Student: The target is the CGNR zinc finger domain-containing protein from Dermacoccus nishinomiyaensis.

Target sequence: MRDAYTWTLVGGDLALDLCNTRSWRGDPDRNIERLCSLTEYDSWREAVAQVHGTELPAVTNKAELARIHLLRDTVLQVLDARAGDREASGDATRRLFEMWMSTLSRCTVSNSVPMRLSIDPRRSTAASDELTLHCVEVLSGNLDLVRRCGLDECSWYFRDTTRNHSRRWCMADECGNRYRVRAYARRHK

Starting minibinder: MSFSGLSAEEIVEIAEQIIDQYEQNKIHDAQEVFREAVPLLEELMARGNFEEAFRVMRKLFKLLR

Tutor: All the structures and outcomes we discuss are computed predictions, not experimental measurements.

Student: Does changing the binder's phenylalanine 34 to leucine weaken binding?

Tutor: No, predicted binding is about the same. Phe34, on helix 2, rests against the target's Leu104, Val109 and Met115, while the smaller leucine keeps only Val109. The ring seems dispensable, but the starting design stays.

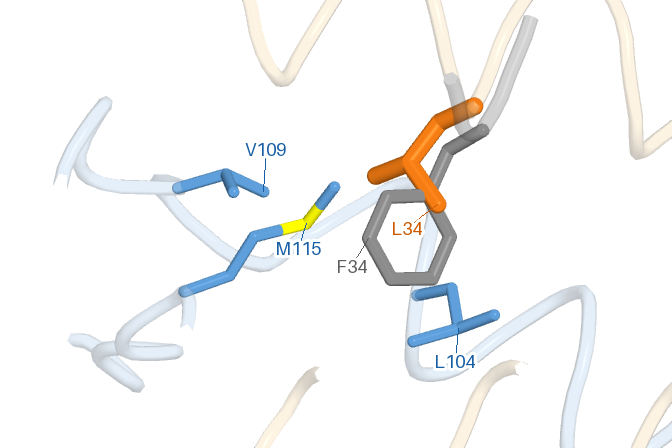
Phenylalanine 34 to leucine near the target's Leu104, Val109 and Met115, with the old side chain gray, the new one orange and target residues blue. These views use one predicted model apiece and draw its polar contacts as dashes; only those that persist from model to model count as bonds in the text.

Student: Is binding better after alanine 30 to glutamate, or not?

Tutor: Not. It's predicted to be worse. Ala30, on helix 2, nestles against the target's Val109 and Met115, and its backbone hydrogen-bonds to Asn111. The mutant has no reliable bound arrangement, perhaps because a long, charged side chain fits poorly in that snug, greasy spot.

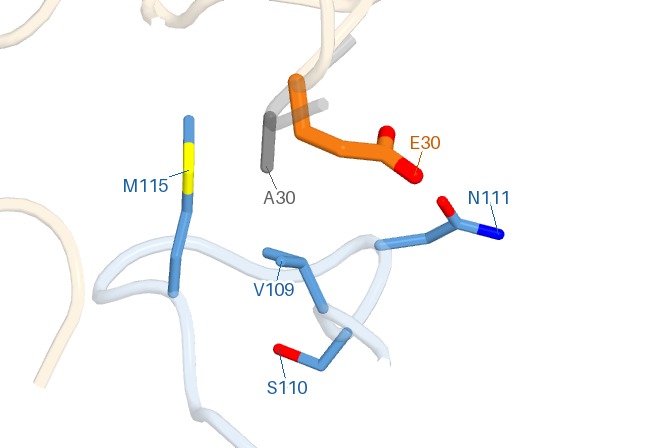
Alanine 30 to glutamate, with the target's Val109, Asn111 and Met115.

Student: How would tyrosine 22 to valine change engagement with the target?

Tutor: It weakens predicted engagement. From helix 1, Tyr22 lies against the target's Ser112, Val113 and Met115 and hydrogen-bonds to the Ser112 backbone. Valine has neither the reach nor the hydroxyl, which may be why the mutant cannot be placed with confidence.

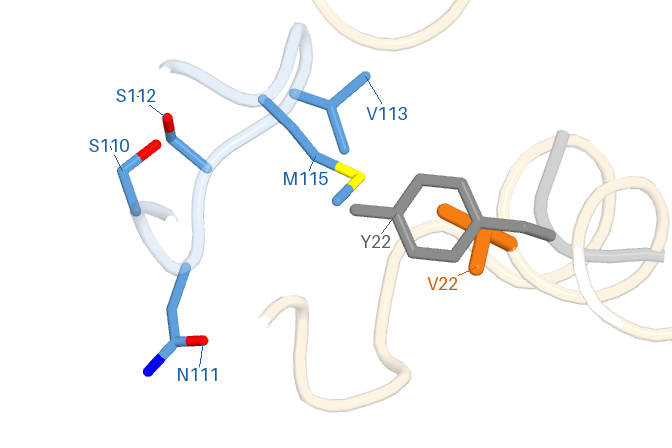
Tyrosine 22 to valine, with the target's Ser112, Val113 and Met115.

Student: I only have budget for improvements. Does combining valine 38 to leucine, phenylalanine 54 to lysine and phenylalanine 61 to lysine qualify?

Tutor: It qualifies; predicted binding goes up, making this the best design so far. On helix 2, Leu38 only grazes the target's Met101, which valine packed against. On helix 3, Lys54 gives up the ring's packing on the target's Thr93, Phe97, Leu139 and Ser140, just brushing Phe97. Lys61 loses the target's Val136, but keeps Trp100, reaches Ser140 and forms a salt bridge with Glu137. That charge pairing may help, though no replacement can be credited alone.

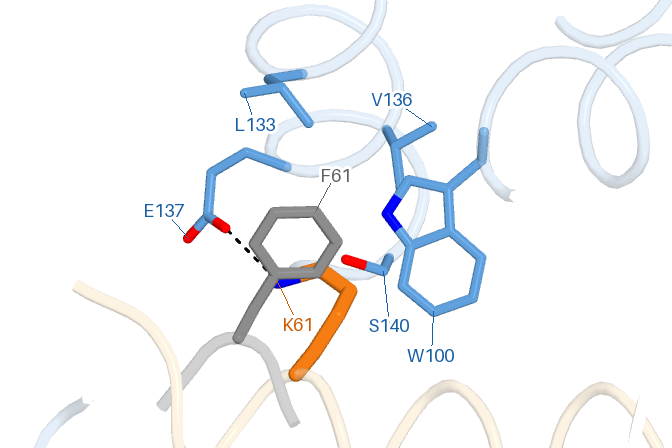
Phenylalanine 61 to lysine, with the target's Trp100, Val136, Glu137 and Ser140.

Student: Would tyrosine 22 to proline disrupt binding?

Tutor: Yes, severely, in the prediction, and no dependable complex emerges. Tyr22 now hydrogen-bonds to the target's backbone at both Asn111 and Ser112. Proline cannot supply those bonds and may also distort helix 1.

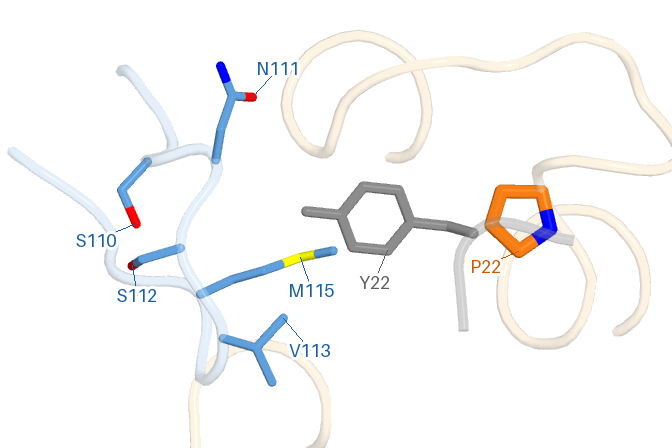
Tyrosine 22 to proline, with the target's Asn111, Ser112 and Met115.

Student: Do aspartate 29 to glutamate, alanine 30 to glycine and leucine 60 to glutamine together make a weaker binder?

Tutor: Yes, far weaker by prediction, with no trustworthy placement. Loop residue Asp29 only skims the target's Asn111, as Leu60 on helix 3 does Trp100 and Leu104. Glycine removes the methyl that meets the target's Val109 and Met115, and glutamine brings polarity near hydrophobic residues. Either could hurt, but the effects can't be separated.

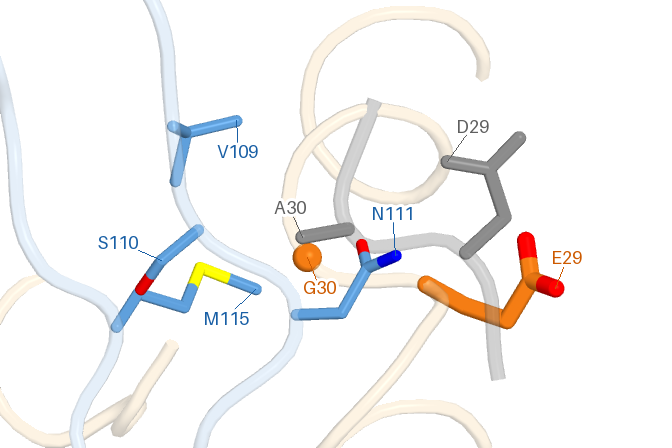
Alanine 30 to glycine and aspartate 29 to glutamate, overlaid on the earlier design's pose, by the target's Val109, Asn111 and Met115.

Student: Does alanine 30 to serine weaken binding?

Tutor: Yes, it is predicted to. Serine keeps alanine's contacts and adds hydrogen bonds to the target's Asn111 and the backbone of Val109 and Ser110, while the binder's Phe34 loses the target's Leu117. Those bonds may not repay the cost of stripping water from a hydroxyl.

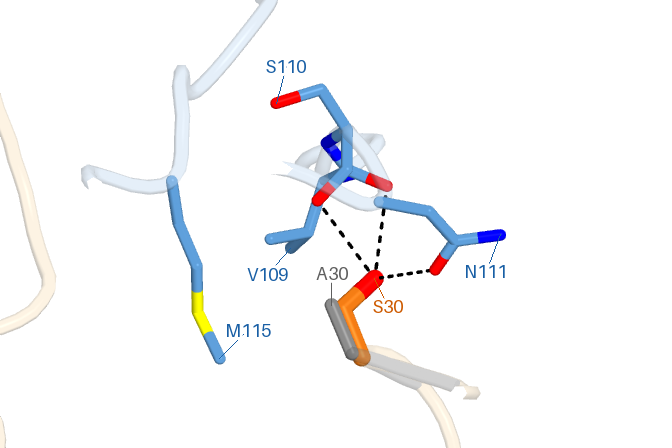
Alanine 30 to serine, with the target's Val109, Ser110, Asn111 and Met115.

Student: Is binding better after phenylalanine 34 to leucine in the best design so far?

Tutor: Better, yes, in the model, so it is carried forward. Leucine again keeps only the target's Val109, giving up Leu104, Met115 and Leu117. However, the binder's Gln31 gains a hydrogen bond to the target's Cys107 backbone, and its Leu64 meets the target's Leu104. The smaller side chain may let its neighbours settle closer. Since this replacement was neutral earlier, its value evidently depends on context.

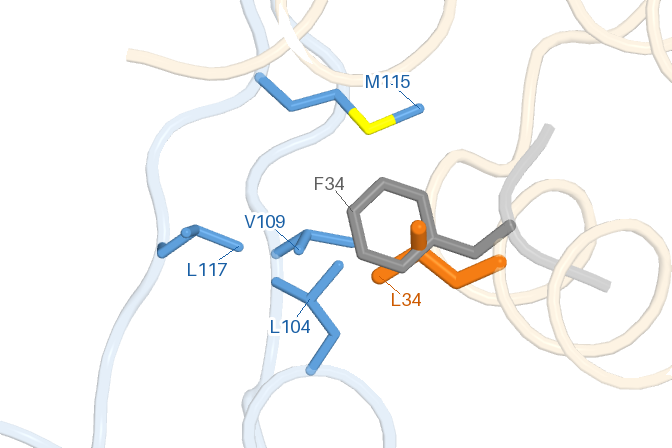
Phenylalanine 34 to leucine, with the target's Leu104, Val109, Met115 and Leu117.

Student: How would glutamine 31 to glutamate, leucine 38 to phenylalanine and methionine 57 to leucine change engagement?

Tutor: They greatly weaken predicted engagement. Gln31, on helix 2, hydrogen-bonds to the target's backbone at Cys107 and Val109; glutamate, lacking the amide's donor group, makes no lasting contact. Phe38 keeps the target's Met101 and Leu104 but loses Ser105. Leu57, on helix 3, adds the target's Val136 and Ser140 to Phe97 and Trp100. The lost hydrogen bonds are a plausible cause, though not an isolated one.

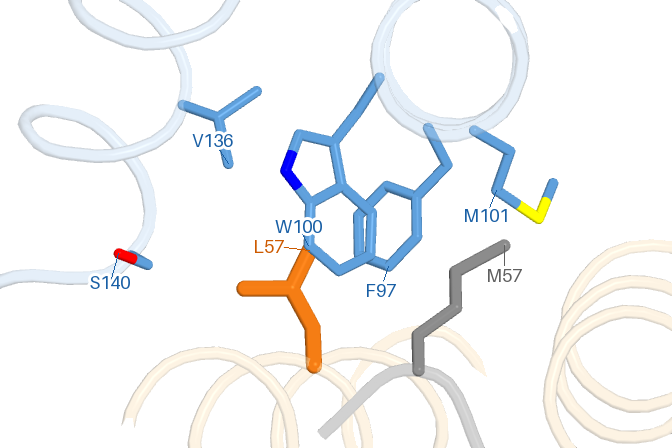
Methionine 57 to leucine, with the target's Phe97, Trp100, Val136 and Ser140.

Student: Does isoleucine 27 to aspartate earn a place in my budget?

Tutor: It doesn't; predicted binding goes down. Neither side chain at this loop position holds steadily to the target. The binder's His28 gains contact with the target's Asn111 and Val113, but its Gln31 loses the backbone hydrogen bonds, suggesting an indirect effect through a shifted loop.

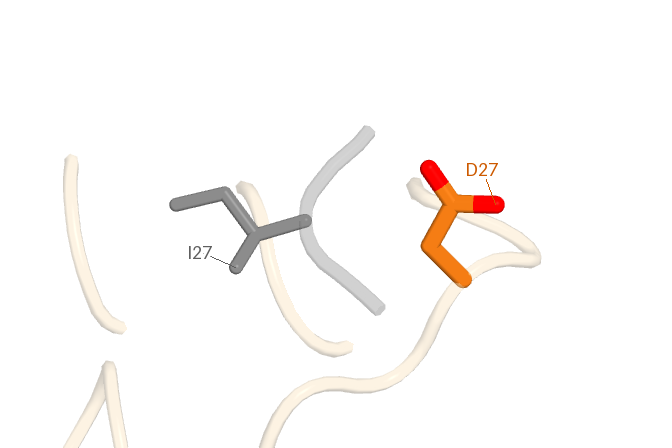
Isoleucine 27 to aspartate, with the old binder overlaid on the new pose and no target residue near enough to draw.

Student: Would leucine 63 to phenylalanine disrupt binding?

Tutor: Yes, the model shows heavy disruption. Leu63, ending helix 3, both packs against the target's Met115 and shares a backbone hydrogen bond with it. Phenylalanine keeps the bond but loses the packing, so its rigid ring probably doesn't fit.

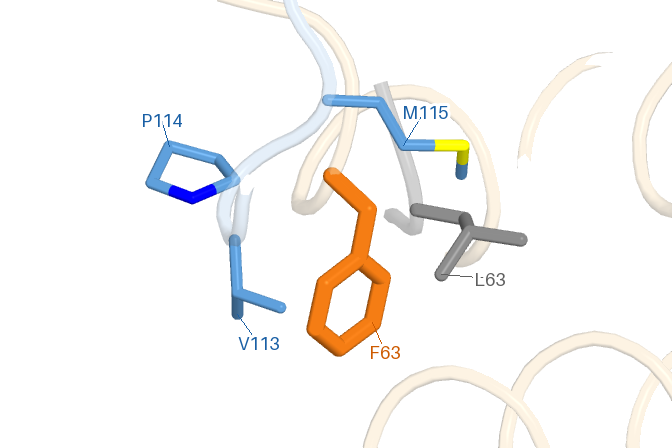
Leucine 63 to phenylalanine, with the target's Val113, Pro114 and Met115.

Student: Does methionine 45 to proline make this a weaker binder?

Tutor: Yes, it is expected to be much weaker. Met45 lies against the target's Arg94 and Phe97, whereas the mutant finds no convincing position. Proline likely both removes that packing and disturbs helix 2.

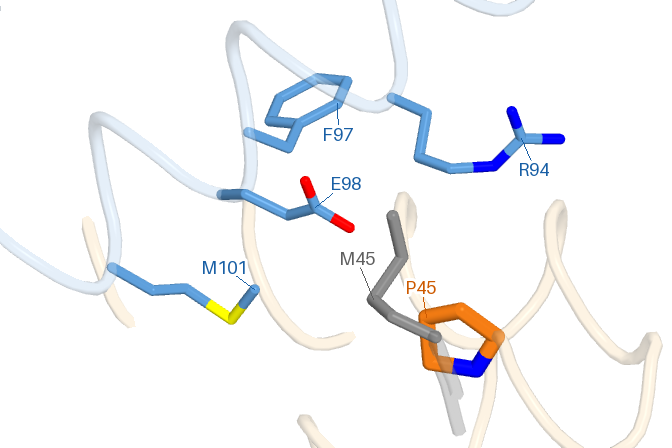
Methionine 45 to proline, overlaid on the earlier design's pose, with the target's Arg94 and Phe97.

Student: Do leucine 41 to phenylalanine, leucine 60 to methionine and arginine 65 to lysine weaken binding?

Tutor: Yes, predicted binding falls sharply. Phe41, on helix 2, adds the target's Phe97 and Trp100 to Met101. Met60 still meets the target's Trp100, and terminal Lys65 retains arginine's packing and backbone bond to the target's Met115. Elsewhere, the binder's Gln31 loses its bond to the target's Cys107, and its Lys61 leaves Trp100. The bulkier ring might displace the helices, but these contacts don't identify a culprit.

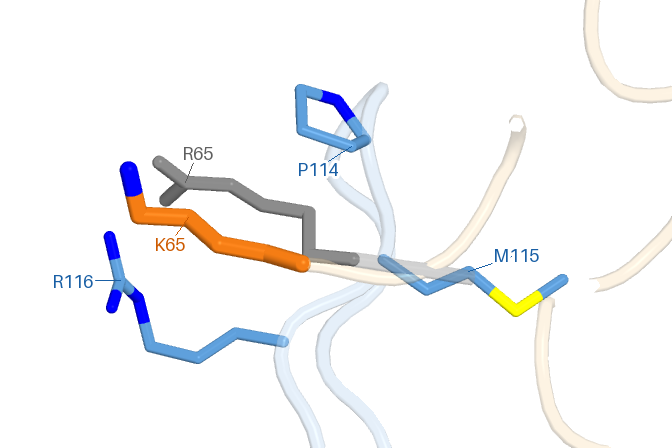
Arginine 65 to lysine, with the target's Pro114, Met115 and Arg116.

Student: Is binding better after methionine 57 to alanine, or not?

Tutor: Better, yes, as computed, and this becomes the best design so far. Alanine touches the target's Phe97 and Trp100 just as methionine does, so the contacts don't explain the gain. Possibly a compact, helix-favoring residue sits more easily against those rings.

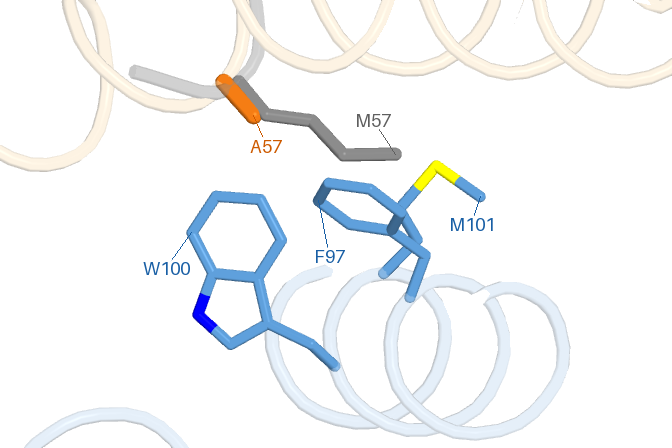
Methionine 57 to alanine, with the target's Phe97, Trp100 and Met101.

Student: How would tyrosine 22 to leucine, phenylalanine 50 to lysine and lysine 54 to methionine change engagement?

Tutor: They weaken it greatly in the prediction. Leu22 keeps the target's Val113 and Met115 but loses the hydrogen bonds to Asn111 and Ser112. Phe50, on helix 3, covers the target's Thr93, Arg94 and Phe97, while lysine merely brushes Gly90. Met54 meets the target's Phe97 as lysine does. Losing either aromatic residue could be responsible.

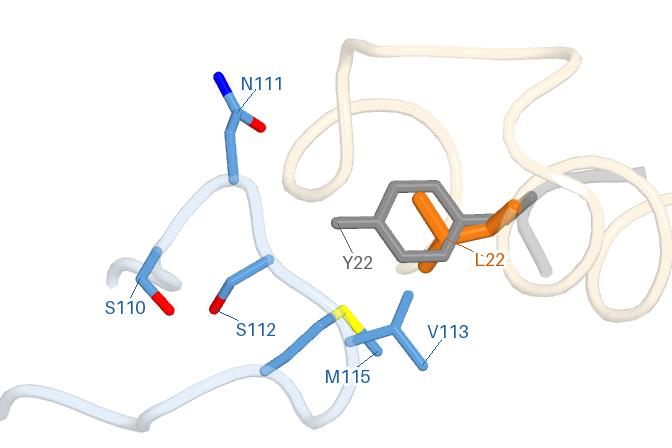
Tyrosine 22 to leucine, with the target's Asn111, Ser112, Val113 and Met115.

Student: Does alanine 37 to methionine qualify for my budget?

Tutor: It qualifies; predicted binding goes up, and it is kept. Neither residue at this helix 2 position steadily touches the target. The binder's Met45 gains the target's Met101, and its Ala53 gains Phe97, although its Glu42 loses Met101. Methionine may adjust how the binder's own helices pack.

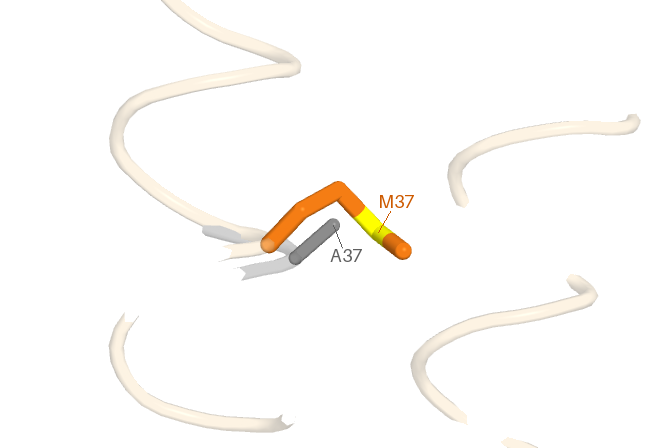
Alanine 37 to methionine, with no target residue near enough to draw.

Student: Which design is best overall?

Tutor: That mutant, with Leu34, Met37, Leu38, Lys54, Ala57 and Lys61. It is predicted to bind far better than the start, with a confidently modelled interface.

Final sequence: MSFSGLSAEEIVEIAEQIIDQYEQNKIHDAQEVLREMLPLLEELMARGNFEEAKRVARKLKKLLR

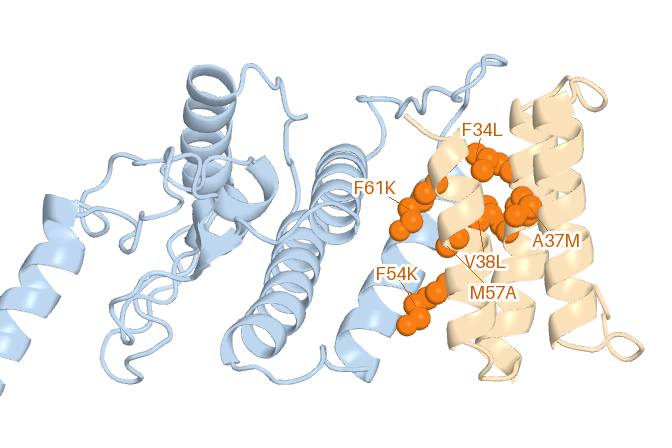
The whole final complex, with the target pale blue, the binder pale orange and side chains that differ from the start as orange spheres.

Student: So what does this target want from a binder?

Tutor: The predictions favor gripping two regions. Along the target's loop from Cys107 to Leu117, they favor the binder's Tyr22 and Gln31 bonding to the backbone, a small nonpolar Ala30, and leucines at 34 and 63. The binder's tail adds backbone hydrogen bonds to the target's Met115.

Against the target's helix bearing Phe97, Trp100 and Met101, they favor hydrophobic Leu38, Leu41, Met45 and Phe50, with a small Ala57 and a supporting Met37 behind the interface. Lysines suit binder positions 54 and 61, though they arrived together with Leu38, and the final Lys61 hydrogen-bonds to the target's Ser140 rather than pairing with Glu137.

The predictions argue against helix prolines, losing Tyr22, polar residues at 30, aspartate at 27 and phenylalanine at 63. Throughout, they seem to favor close fit over simply adding contacts.